Q: The target is a bacterial antibiotic biosynthesis monooxygenase, with this sequence: MGEIIVNAVLTVKAGLADQVFPILSTVYKATQNEPGCLRYTLHQSIENEHQFMLYEVYQDEAALEAHIASDHYKAYREQIELYLEDRQVTKYVEMTF

The starting binder is an antibody Fv: VH: QVQLQESGPGLVKPSETLSLTCTVSGFSISLHPFHWVRQAPGKGLEWLGVIILFGRTFYNTPFTSRLTISVDTSKNQFSLKLSSVTAADTAVYYCARESKEEPTHWGQGTLVTVSS VL: EIVLTQSPDFQSVTPKEKVTITCRASQSVGKNLHWYQQKPDQSPKLLIKHVSTLESGIPSRFSGSGSGTDFTLTINSLEAEDAATYYCQQNLGLEWTFGQGTKLEIK

This is the structural model for those sequences.
């Protein structure tokens, strides 16, 4: 299986969006240092300021597992939980024609 | 080519508000974090704060009650206001751009002296 | 807050010597650590980004190493023009912090 794409949609509790920027910026920047992470981009919805989306690309399954095992991932998950209403994570592979 | 230039009054009286503008050329300011940093004479570099997408600001803790950073996208400028200044706020003030997790560009700095 | 502590604060050096400046972070910053050179009456000049990547136009006598919490800037054969103050800087989160600076003077 080739590259693994991850889409993580985070819905922050009303009024708490300001609290997640430090948490998200830290995991965003730390993940840029992972050799197996090919892309890691953070997005805020223009329609709902409390909704964020991470678009992530890993070279293979082992690279994704390394990300999940990392200290910066674990810290982000622990720190952000208080602020989240919902978190939906879906993995994809790219289709070509 | 990206360039940053600080501007504003070089002299501010105690208890008044220090107001500076950073003019950015060669790039739209809406896409990247922009920072303010200062350096008191003979001292080190001190981070003041950052403005990011949608005008969100984050400030160094000692300055949270006195500091306002704002953006004017139509003029491609962002600004610093520091209220209730004292002689301790005398410094060279720099604006700086961050891109791709790197500090990429600095202004030349502008000296602001707080004196009666 | 991530505190960066540089060592030494000041060093008087002879040209052609190898000079080592250290930076220690109070918690891991990964590779989000950068080095600046500042000469009198000038803005800080980026020397090294992401621990070890030399900025364009910087002489090869400058190098950086380290990871996590312990970082080193090395000047392998000091030139007179290298007399300056050097700062480390981290940008892991939204906040920047700087080391207190290391001043190098020529003997």
């Amino acid at each position: 299986m080739g590259e693994i794409i991850v889409n993580a949609v985070l819905t922050v509790k009303a009024g708490l969006a300001d609290q997640v920027f430090p948490i998200l910026s830290t995991v965003y920047k730390a993940t840029q240092n992972e050799p197996g992470c090919l892309r890691y981009t953070l997005h805020q919805s223009i329609e709902n300021e409390h909704q964020f989306m991470l678009y992530e690309v890993y070279q293979d399954e082992a690279a994704l597992e390394a990300h999940i095992a990392s200290d910066h991932y674990k810290a982000y998950r622990e720190q952000i939980e208080l602020y989240l209403e919902d978190r939906q994570v879906t993995k994809y592979v790219e289709m070509t024609f | 080519q990206v360039q940053l230039q600080e501007s504003g009054p070089g002299l501010v009286k105690p208890s008044e508000t220090l107001s500076l503008t950073c003019t950015v050329s060669g790039f739209s300011i809406s896409l990247h974090p922009f920072h303010w940093v200062r350096q008191a004479p003979g001292k080190g570099l001190e981070w003041l704060g950052v403005i990011i997408l949608f005008g969100r600001t984050f400030y160094n803790t000692p300055f949270t009650s006195r500091l306002t950073i704002s953006v004017d996208t139509s003029k491609n400028q962002f600004s610093l206001k520091l209220s209730s200044v004292t002689a301790a706020d005398t410094a060279v003030y720099y604006c700086a751009r961050e891109s791709k997790e790197e500090p990429t560009h600095w202004g030349q700095g502008t000296l602001v002296t707080v004196s009666s | 807050e991530i505190v960066l502590t540089q060592s030494p604060d000041f060093q008087s050096v002879t040209p052609k010597e190898k000079v080592t400046i250290t930076c220690r972070a109070s918690q891991s910053v990964g590779k989000n650590l950068h080095w600046y050179q500042q000469k009198p009456d000038q803005s800080p000049k980026l020397l090294i980004k992401h621990v070890s990547t030399l900025e364009s136009g910087i002489p090869s006598r400058f190098s950086g190493s380290g990871s996590g919490t312990d970082f080193t800037l090395t000047i392998n054969s000091l030139e007179a023009e290298d007399a300056a103050t050097y700062y480390c800087q981290q940008n892991l989160g939204l906040e920047w912090t700087f080391g207190q600076g290391t001043k190098l003077e020529i003997k």

Where does it sit?

A: Mainly along a helical stretch of the target, from Asp18 to Asn33. Heavy CDR-H2 gathers around target Phe21, while CDR-H3 and light CDR-L3 meet at target Lys29. All structures and binding outcomes here are computed, not measured. Numbering is sequential along each chain; binder residues are marked heavy or light, and the rest are the target's.

Q: What does heavy Leu53Pro do in the first round?

A: Predicted binding is about the same. Neither leucine nor proline at this CDR-H2 position keeps a contact with the target, which may explain the tolerance. The starting design remains the current lead.

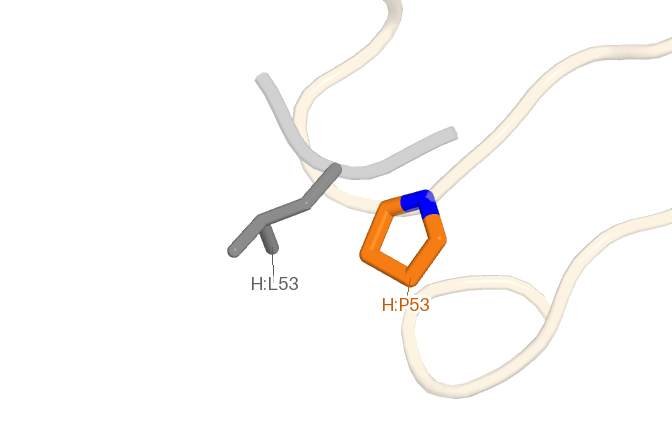
Heavy Leu53Pro, with the old side chain gray and the new one orange; target residues, blue in close-ups, are too distant to appear. Here and below, any dashes link polar atoms that lie close in one sampled model; some don't hold up in repeat predictions, and the text doesn't count them.

Q: What about heavy Glu101Tyr with light Asn91Tyr and Leu94His?

A: That is a far poorer predicted binder, and it is dropped. In the current lead, heavy Glu101 hydrogen-bonds to Tyr28, light Asn91 bonds through its backbone to Lys29, and light Leu94 rests against Phe21, Pro22 and Ser25. The new rings may crowd these CDR3 loops, but the variant cannot be placed reliably, so the cause is uncertain.

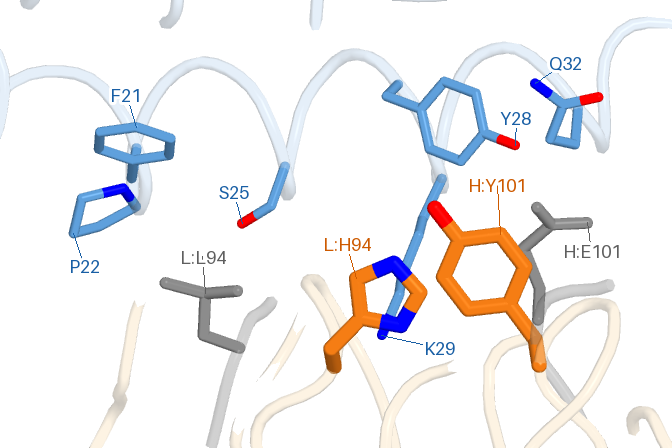
Heavy Glu101Tyr and light Leu94His, overlaid on the earlier pose, near Phe21, Pro22, Tyr28 and Lys29.

Q: And heavy Phe54His with light Asn32Val and Gly93Arg?

A: It is predicted to bind about as tightly, so the current lead stays. Heavy His54 replaces packing against Gln44 with a hydrogen bond, and light Val32, like the asparagine, only grazes the target. Light Arg93 loses glycine's backbone bond to Lys29, and heavy Glu101 lets go of Tyr28 and Lys29. Gains and losses may cancel.

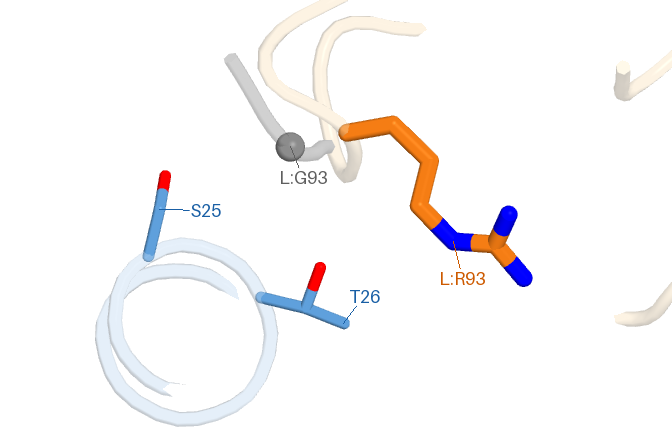
Light Gly93Arg beside Ser25 and Thr26.

Q: How do heavy Leu31Arg and light Gly93Val fare?

A: The pair is predicted to bind more tightly and becomes the current lead. The contacts do not explain why. Heavy position 31, in CDR-H1, has no lasting contact either way. Light Val93 merely brushes Thr26 and Lys29, giving up the backbone bond, and heavy Glu101 again releases Tyr28 and Lys29.

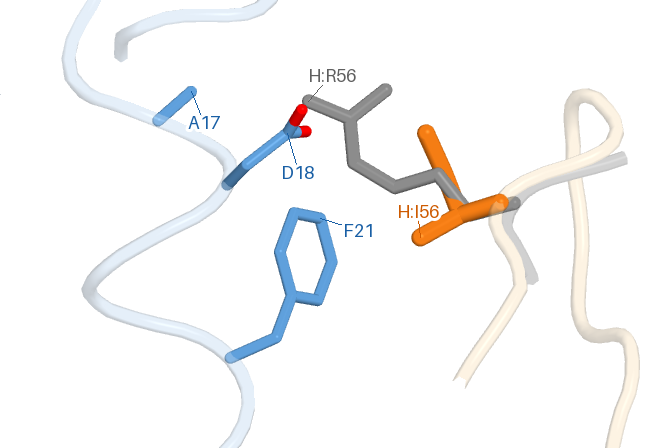
Light Gly93Val beside Ser25 and Thr26.

Q: Is that the right place in the order for that round?

A: No. Two other rounds precede it, both compared with the starting design, and the picture and caption just given do not match: the variant due fourth is heavy Arg56Ile with light Leu92Ile. It is predicted to bind far more weakly and is discarded. Heavy Arg56 forms a salt bridge with Asp18 and lies against Phe21, while light Leu92 covers Thr26 and Ala30. Isoleucine cannot pair with a charge, a plausible cost, but no dependable pose emerges and neither mutation is isolated.

Q: What happens with heavy Phe58Tyr and Glu101Asp, also on the starting design?

A: Predicted binding is essentially unchanged, and neither is kept. Heavy Tyr58 adds a hydrogen bond to the Asp18 backbone and touches Pro22 as well as Phe21. The shorter heavy Asp101 loses its hold on Tyr28, Lys29 and Gln32, while heavy Lys100 gains a bond to Gln32.

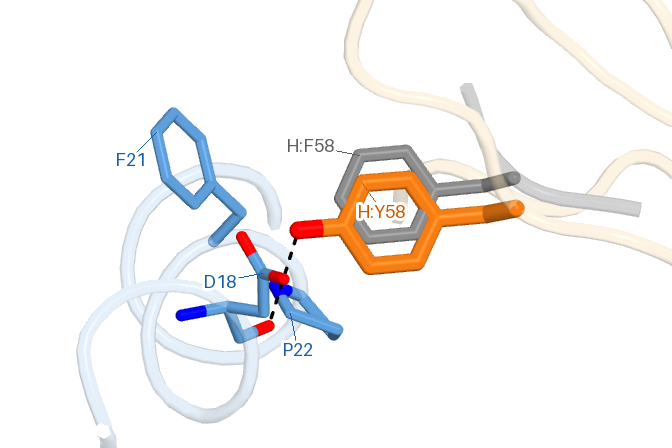
Heavy Phe58Tyr with Asp18, Phe21 and Pro22.

Q: So heavy Leu31Arg and light Gly93Val follow here?

A: Yes, and as they give the better predicted binder, both are carried forward.

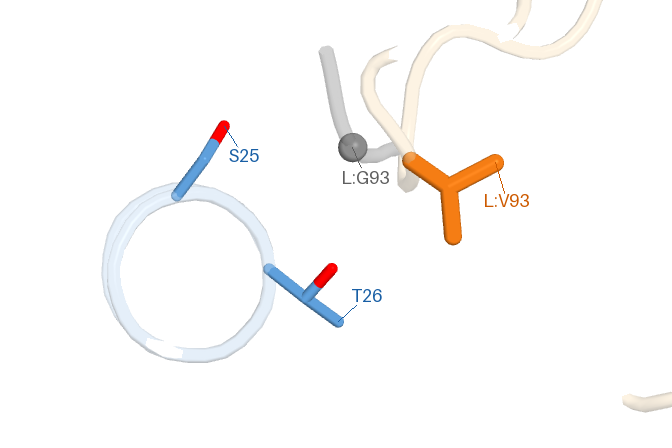
Light Gly93Val with Ser25 and Thr26.

Q: What comes of heavy Phe54Leu and Phe58Tyr?

A: A better predicted binder, which becomes the current lead. Heavy Tyr58 bonds to the Asp18 backbone, presumably through its added hydroxyl, and keeps Pro22 while leaving Phe21. Heavy Leu54 loses the Gln44 contact, and heavy Leu53 now meets Phe21. The new bond may help, though it brings no net gain alongside heavy Glu101Asp.

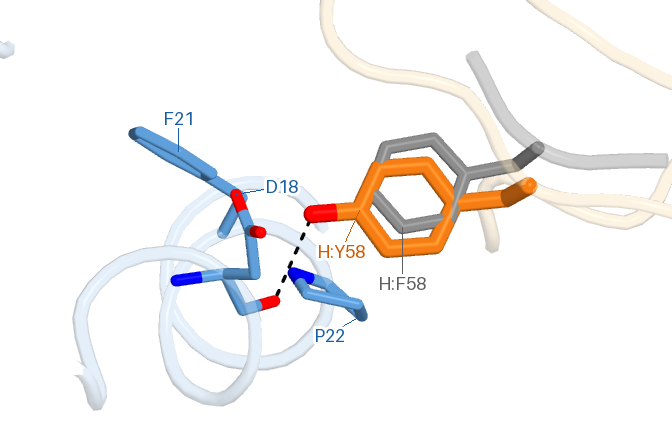
Heavy Phe58Tyr near Asp18, Phe21 and Pro22.

Q: And heavy Ile52Thr with light Asn91Asp?

A: This variant is predicted to bind more weakly and is set aside. Heavy Thr52 still touches Phe21, and light Asp91 keeps the backbone bond to Lys29. Light Leu94 replaces heavy Leu53 against Phe21. Such similar contacts leave the decline unexplained.

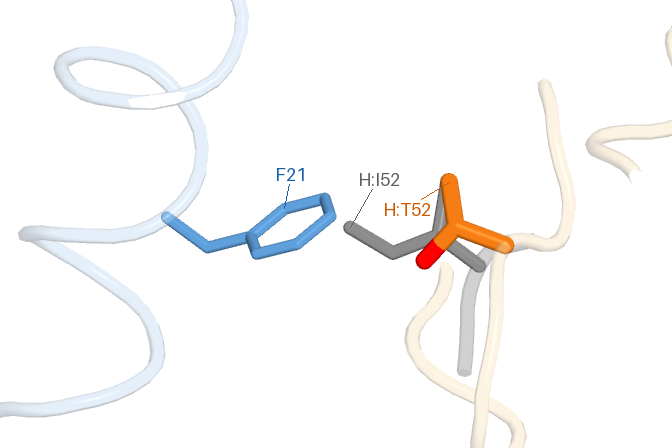
Heavy Ile52Thr beside Phe21.

Q: What does light Gly30Leu do alone?

A: It is predicted to bind more tightly and joins the current lead. Glycine in this CDR-L1 position makes no stable contact, whereas leucine reaches Ala30. Covering that small nonpolar side chain probably supplies the gain.

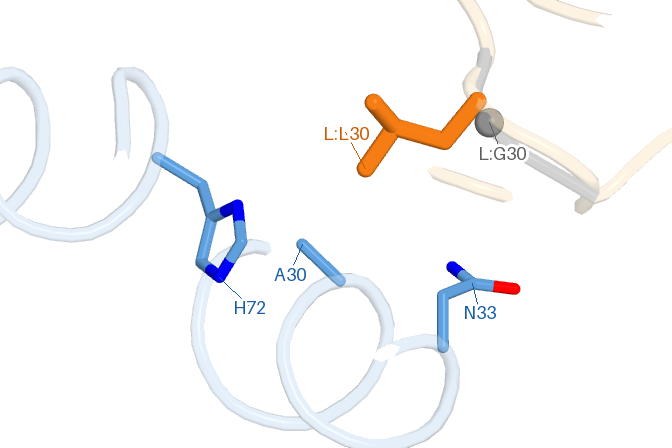
Light Gly30Leu with Ala30, Asn33 and His72.

Q: How about heavy Ile29Val and Ile52Thr with light Glu95Pro?

A: Together they make a better predicted binder, and all are kept. Heavy position 29 and light position 95 have no lasting target contact before or after, and heavy Thr52 stays on Phe21. Nearby, heavy Val50 gains Phe21, heavy Leu54 gains Gln44 and heavy Arg56 gains Ala17. Heavy Leu53 leaves Phe21, heavy Tyr58 loses its Asp18 bond, and light Leu94 leaves Ser25. The loops may be settling differently, but no single mutation can be credited.

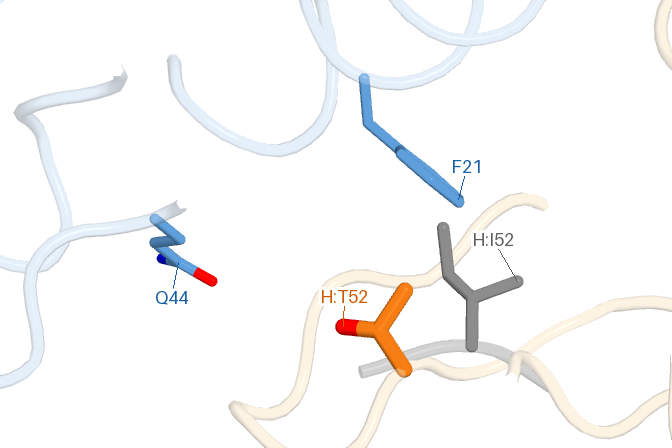
Heavy Ile52Thr with Phe21 and Gln44.

Q: What follows from heavy Arg56Thr and light Leu30Gly?

A: The design is predicted to bind far more weakly, so the current lead stands. Heavy Arg56 by now forms salt bridges with Asp18 and Glu49 and lies against Ala17, Phe21, Gln44 and Phe52. Threonine touches Asp18 and Phe21 and bonds to Gln44, but has no charge to offer. Light Gly30 gives up Ala30. Both losses probably matter.

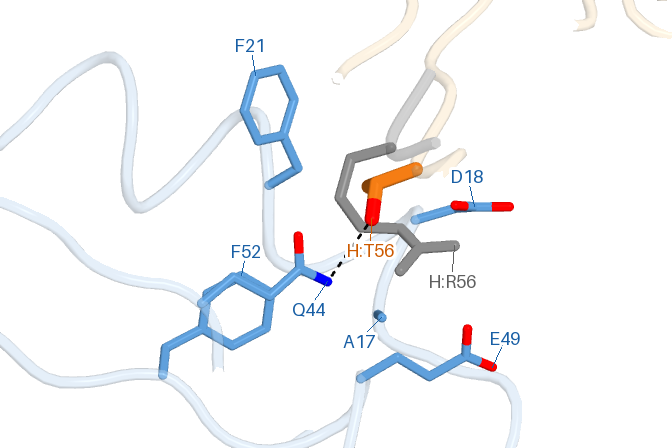
Heavy Arg56Thr among Ala17, Asp18, Phe21, Gln44, Glu49 and Phe52.

Q: And heavy Arg56Gly and Thr57Asn with light Leu92Asp?

A: A far poorer predicted binder results, and it is dropped. Its pose is unreliable, so only the old contacts offer clues. Glycine removes the salt bridges of heavy Arg56, next to the backbone bond from heavy Thr57 to Asp18. Light Asp92 puts a charge where leucine nestles against Thr26, Lys29 and Ala30.

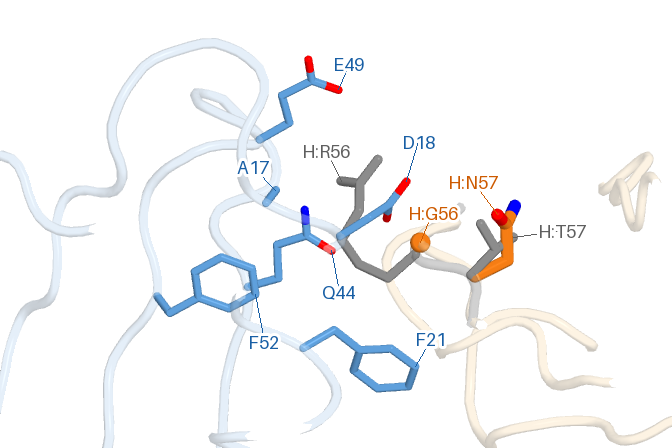
Heavy Arg56Gly and Thr57Asn, overlaid on the earlier pose, near Asp18, Phe21 and Glu49.

Q: What about heavy Thr57Ala with light Leu30Gly and Asn91Asp?

A: This combination is predicted to bind much more weakly and is not kept. Heavy Ala57 loses the backbone bond to Asp18, and heavy Arg56 slips off Phe21 and Gln44, suggesting that threonine helps position the loop. Light Gly30 loses Ala30, while light Asp91 retains its bond to Lys29.

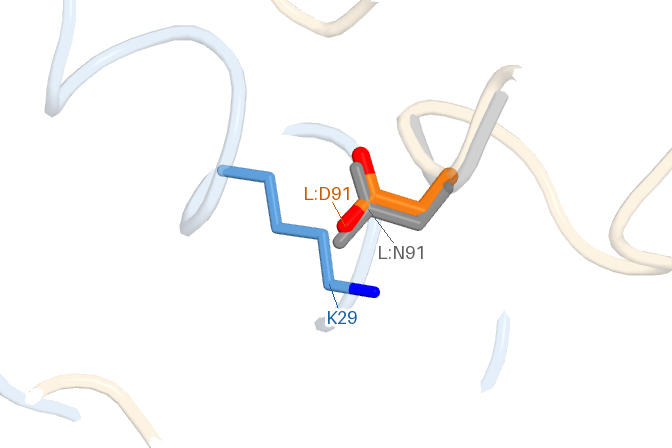
Light Asn91Asp beside Lys29.

Q: How does heavy Arg56Tyr fare alone?

A: It is a poorer predicted binder, so arginine stays. Tyrosine preserves much of the packing and hydrogen-bonds to Gln44 and the Glu49 backbone. However, the salt bridges and Phe21 contact disappear, as does the bond from heavy Thr57 to Asp18. Bulk and hydrogen bonds apparently cannot replace positive charge at this acidic patch.

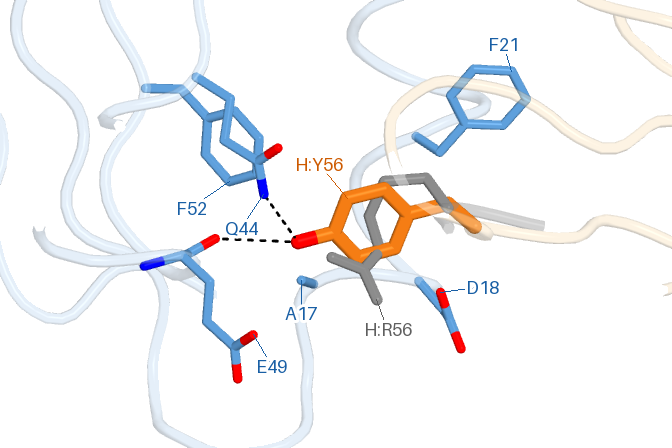
Heavy Arg56Tyr among Ala17, Asp18, Phe21, Gln44, Glu49 and Phe52.

Q: And heavy His32Tyr and Thr57Ala with light Asn91Asp?

A: The variant is predicted to bind more weakly and is set aside. Heavy position 32 has no stable contact either way, and light Asp91 keeps its backbone bond. Heavy Ala57 again loses Asp18, while heavy Arg56 leaves Ala17, Phe21 and Gln44. The decline is smaller than in the similar round containing light Leu30Gly, consistent with that leucine helping.

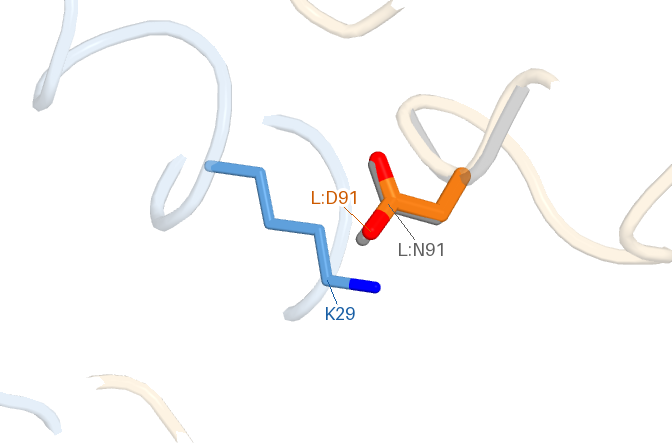
Light Asn91Asp with Lys29.

Q: What do heavy Glu98Ala and light Leu30Val do?

A: They yield a far poorer predicted binder, and neither is kept. Alanine removes the CDR-H3 salt bridge to Lys29, and the shorter valine may reach Ala30 less well. Without a trustworthy pose or separate variants, their shares are unknown.

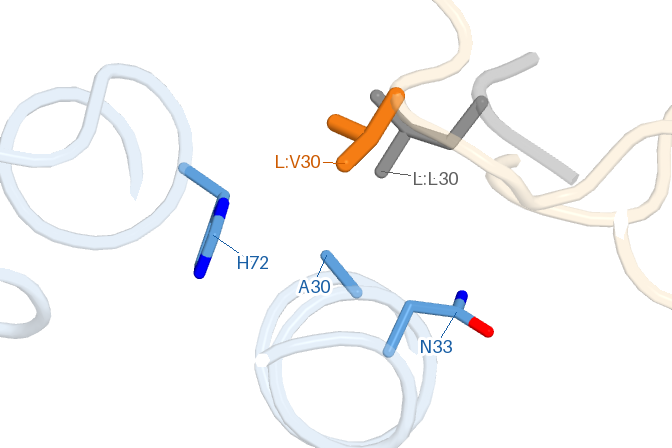
Light Leu30Val, overlaid on the earlier pose, near Ala30, Asn33 and His72.

Q: Which design is best overall?

A: The one carrying heavy Ile29Val, Leu31Arg, Ile52Thr, Phe54Leu and Phe58Tyr, with light Gly30Leu, Gly93Val and Glu95Pro. It is predicted to bind far more tightly than the start, with a confidently modelled interface.

Its sequence is: VH: QVQLQESGPGLVKPSETLSLTCTVSGFSVSRHPFHWVRQAPGKGLEWLGVITLLGRTYYNTPFTSRLTISVDTSKNQFSLKLSSVTAADTAVYYCARESKEEPTHWGQGTLVTVSS VL: EIVLTQSPDFQSVTPKEKVTITCRASQSVLKNLHWYQQKPDQSPKLLIKHVSTLESGIPSRFSGSGSGTDFTLTINSLEAEDAATYYCQQNLVLPWTFGQGTKLEIK

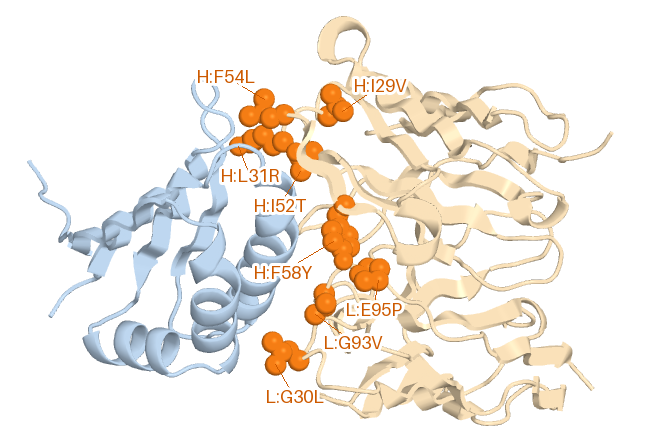
The whole final complex, with the target pale blue, the binder pale orange and side chains that differ from the start as orange spheres.

Q: What does this target want from a binder?

A: The predictions most clearly favor a long, positive arginine at heavy 56, pairing with Asp18 and Glu49, and a nonpolar leucine at light 30, covering Ala30. Single mutations support both. Combined mutations suggest keeping acidic heavy Glu98 opposite Lys29, heavy Thr57 beside Asp18, and hydrophobic light Leu92 against Thr26 and Ala30. The best model also surrounds Phe21 with heavy Val50, Thr52 and aromatic Tyr58.

The predictions disfavor uncharged replacements at heavy 56 and glycine at light 30. Light Asn91Asp appears only in poorer predicted binders, though never alone, and adding several rings to the CDR3 loops at once also looks risky.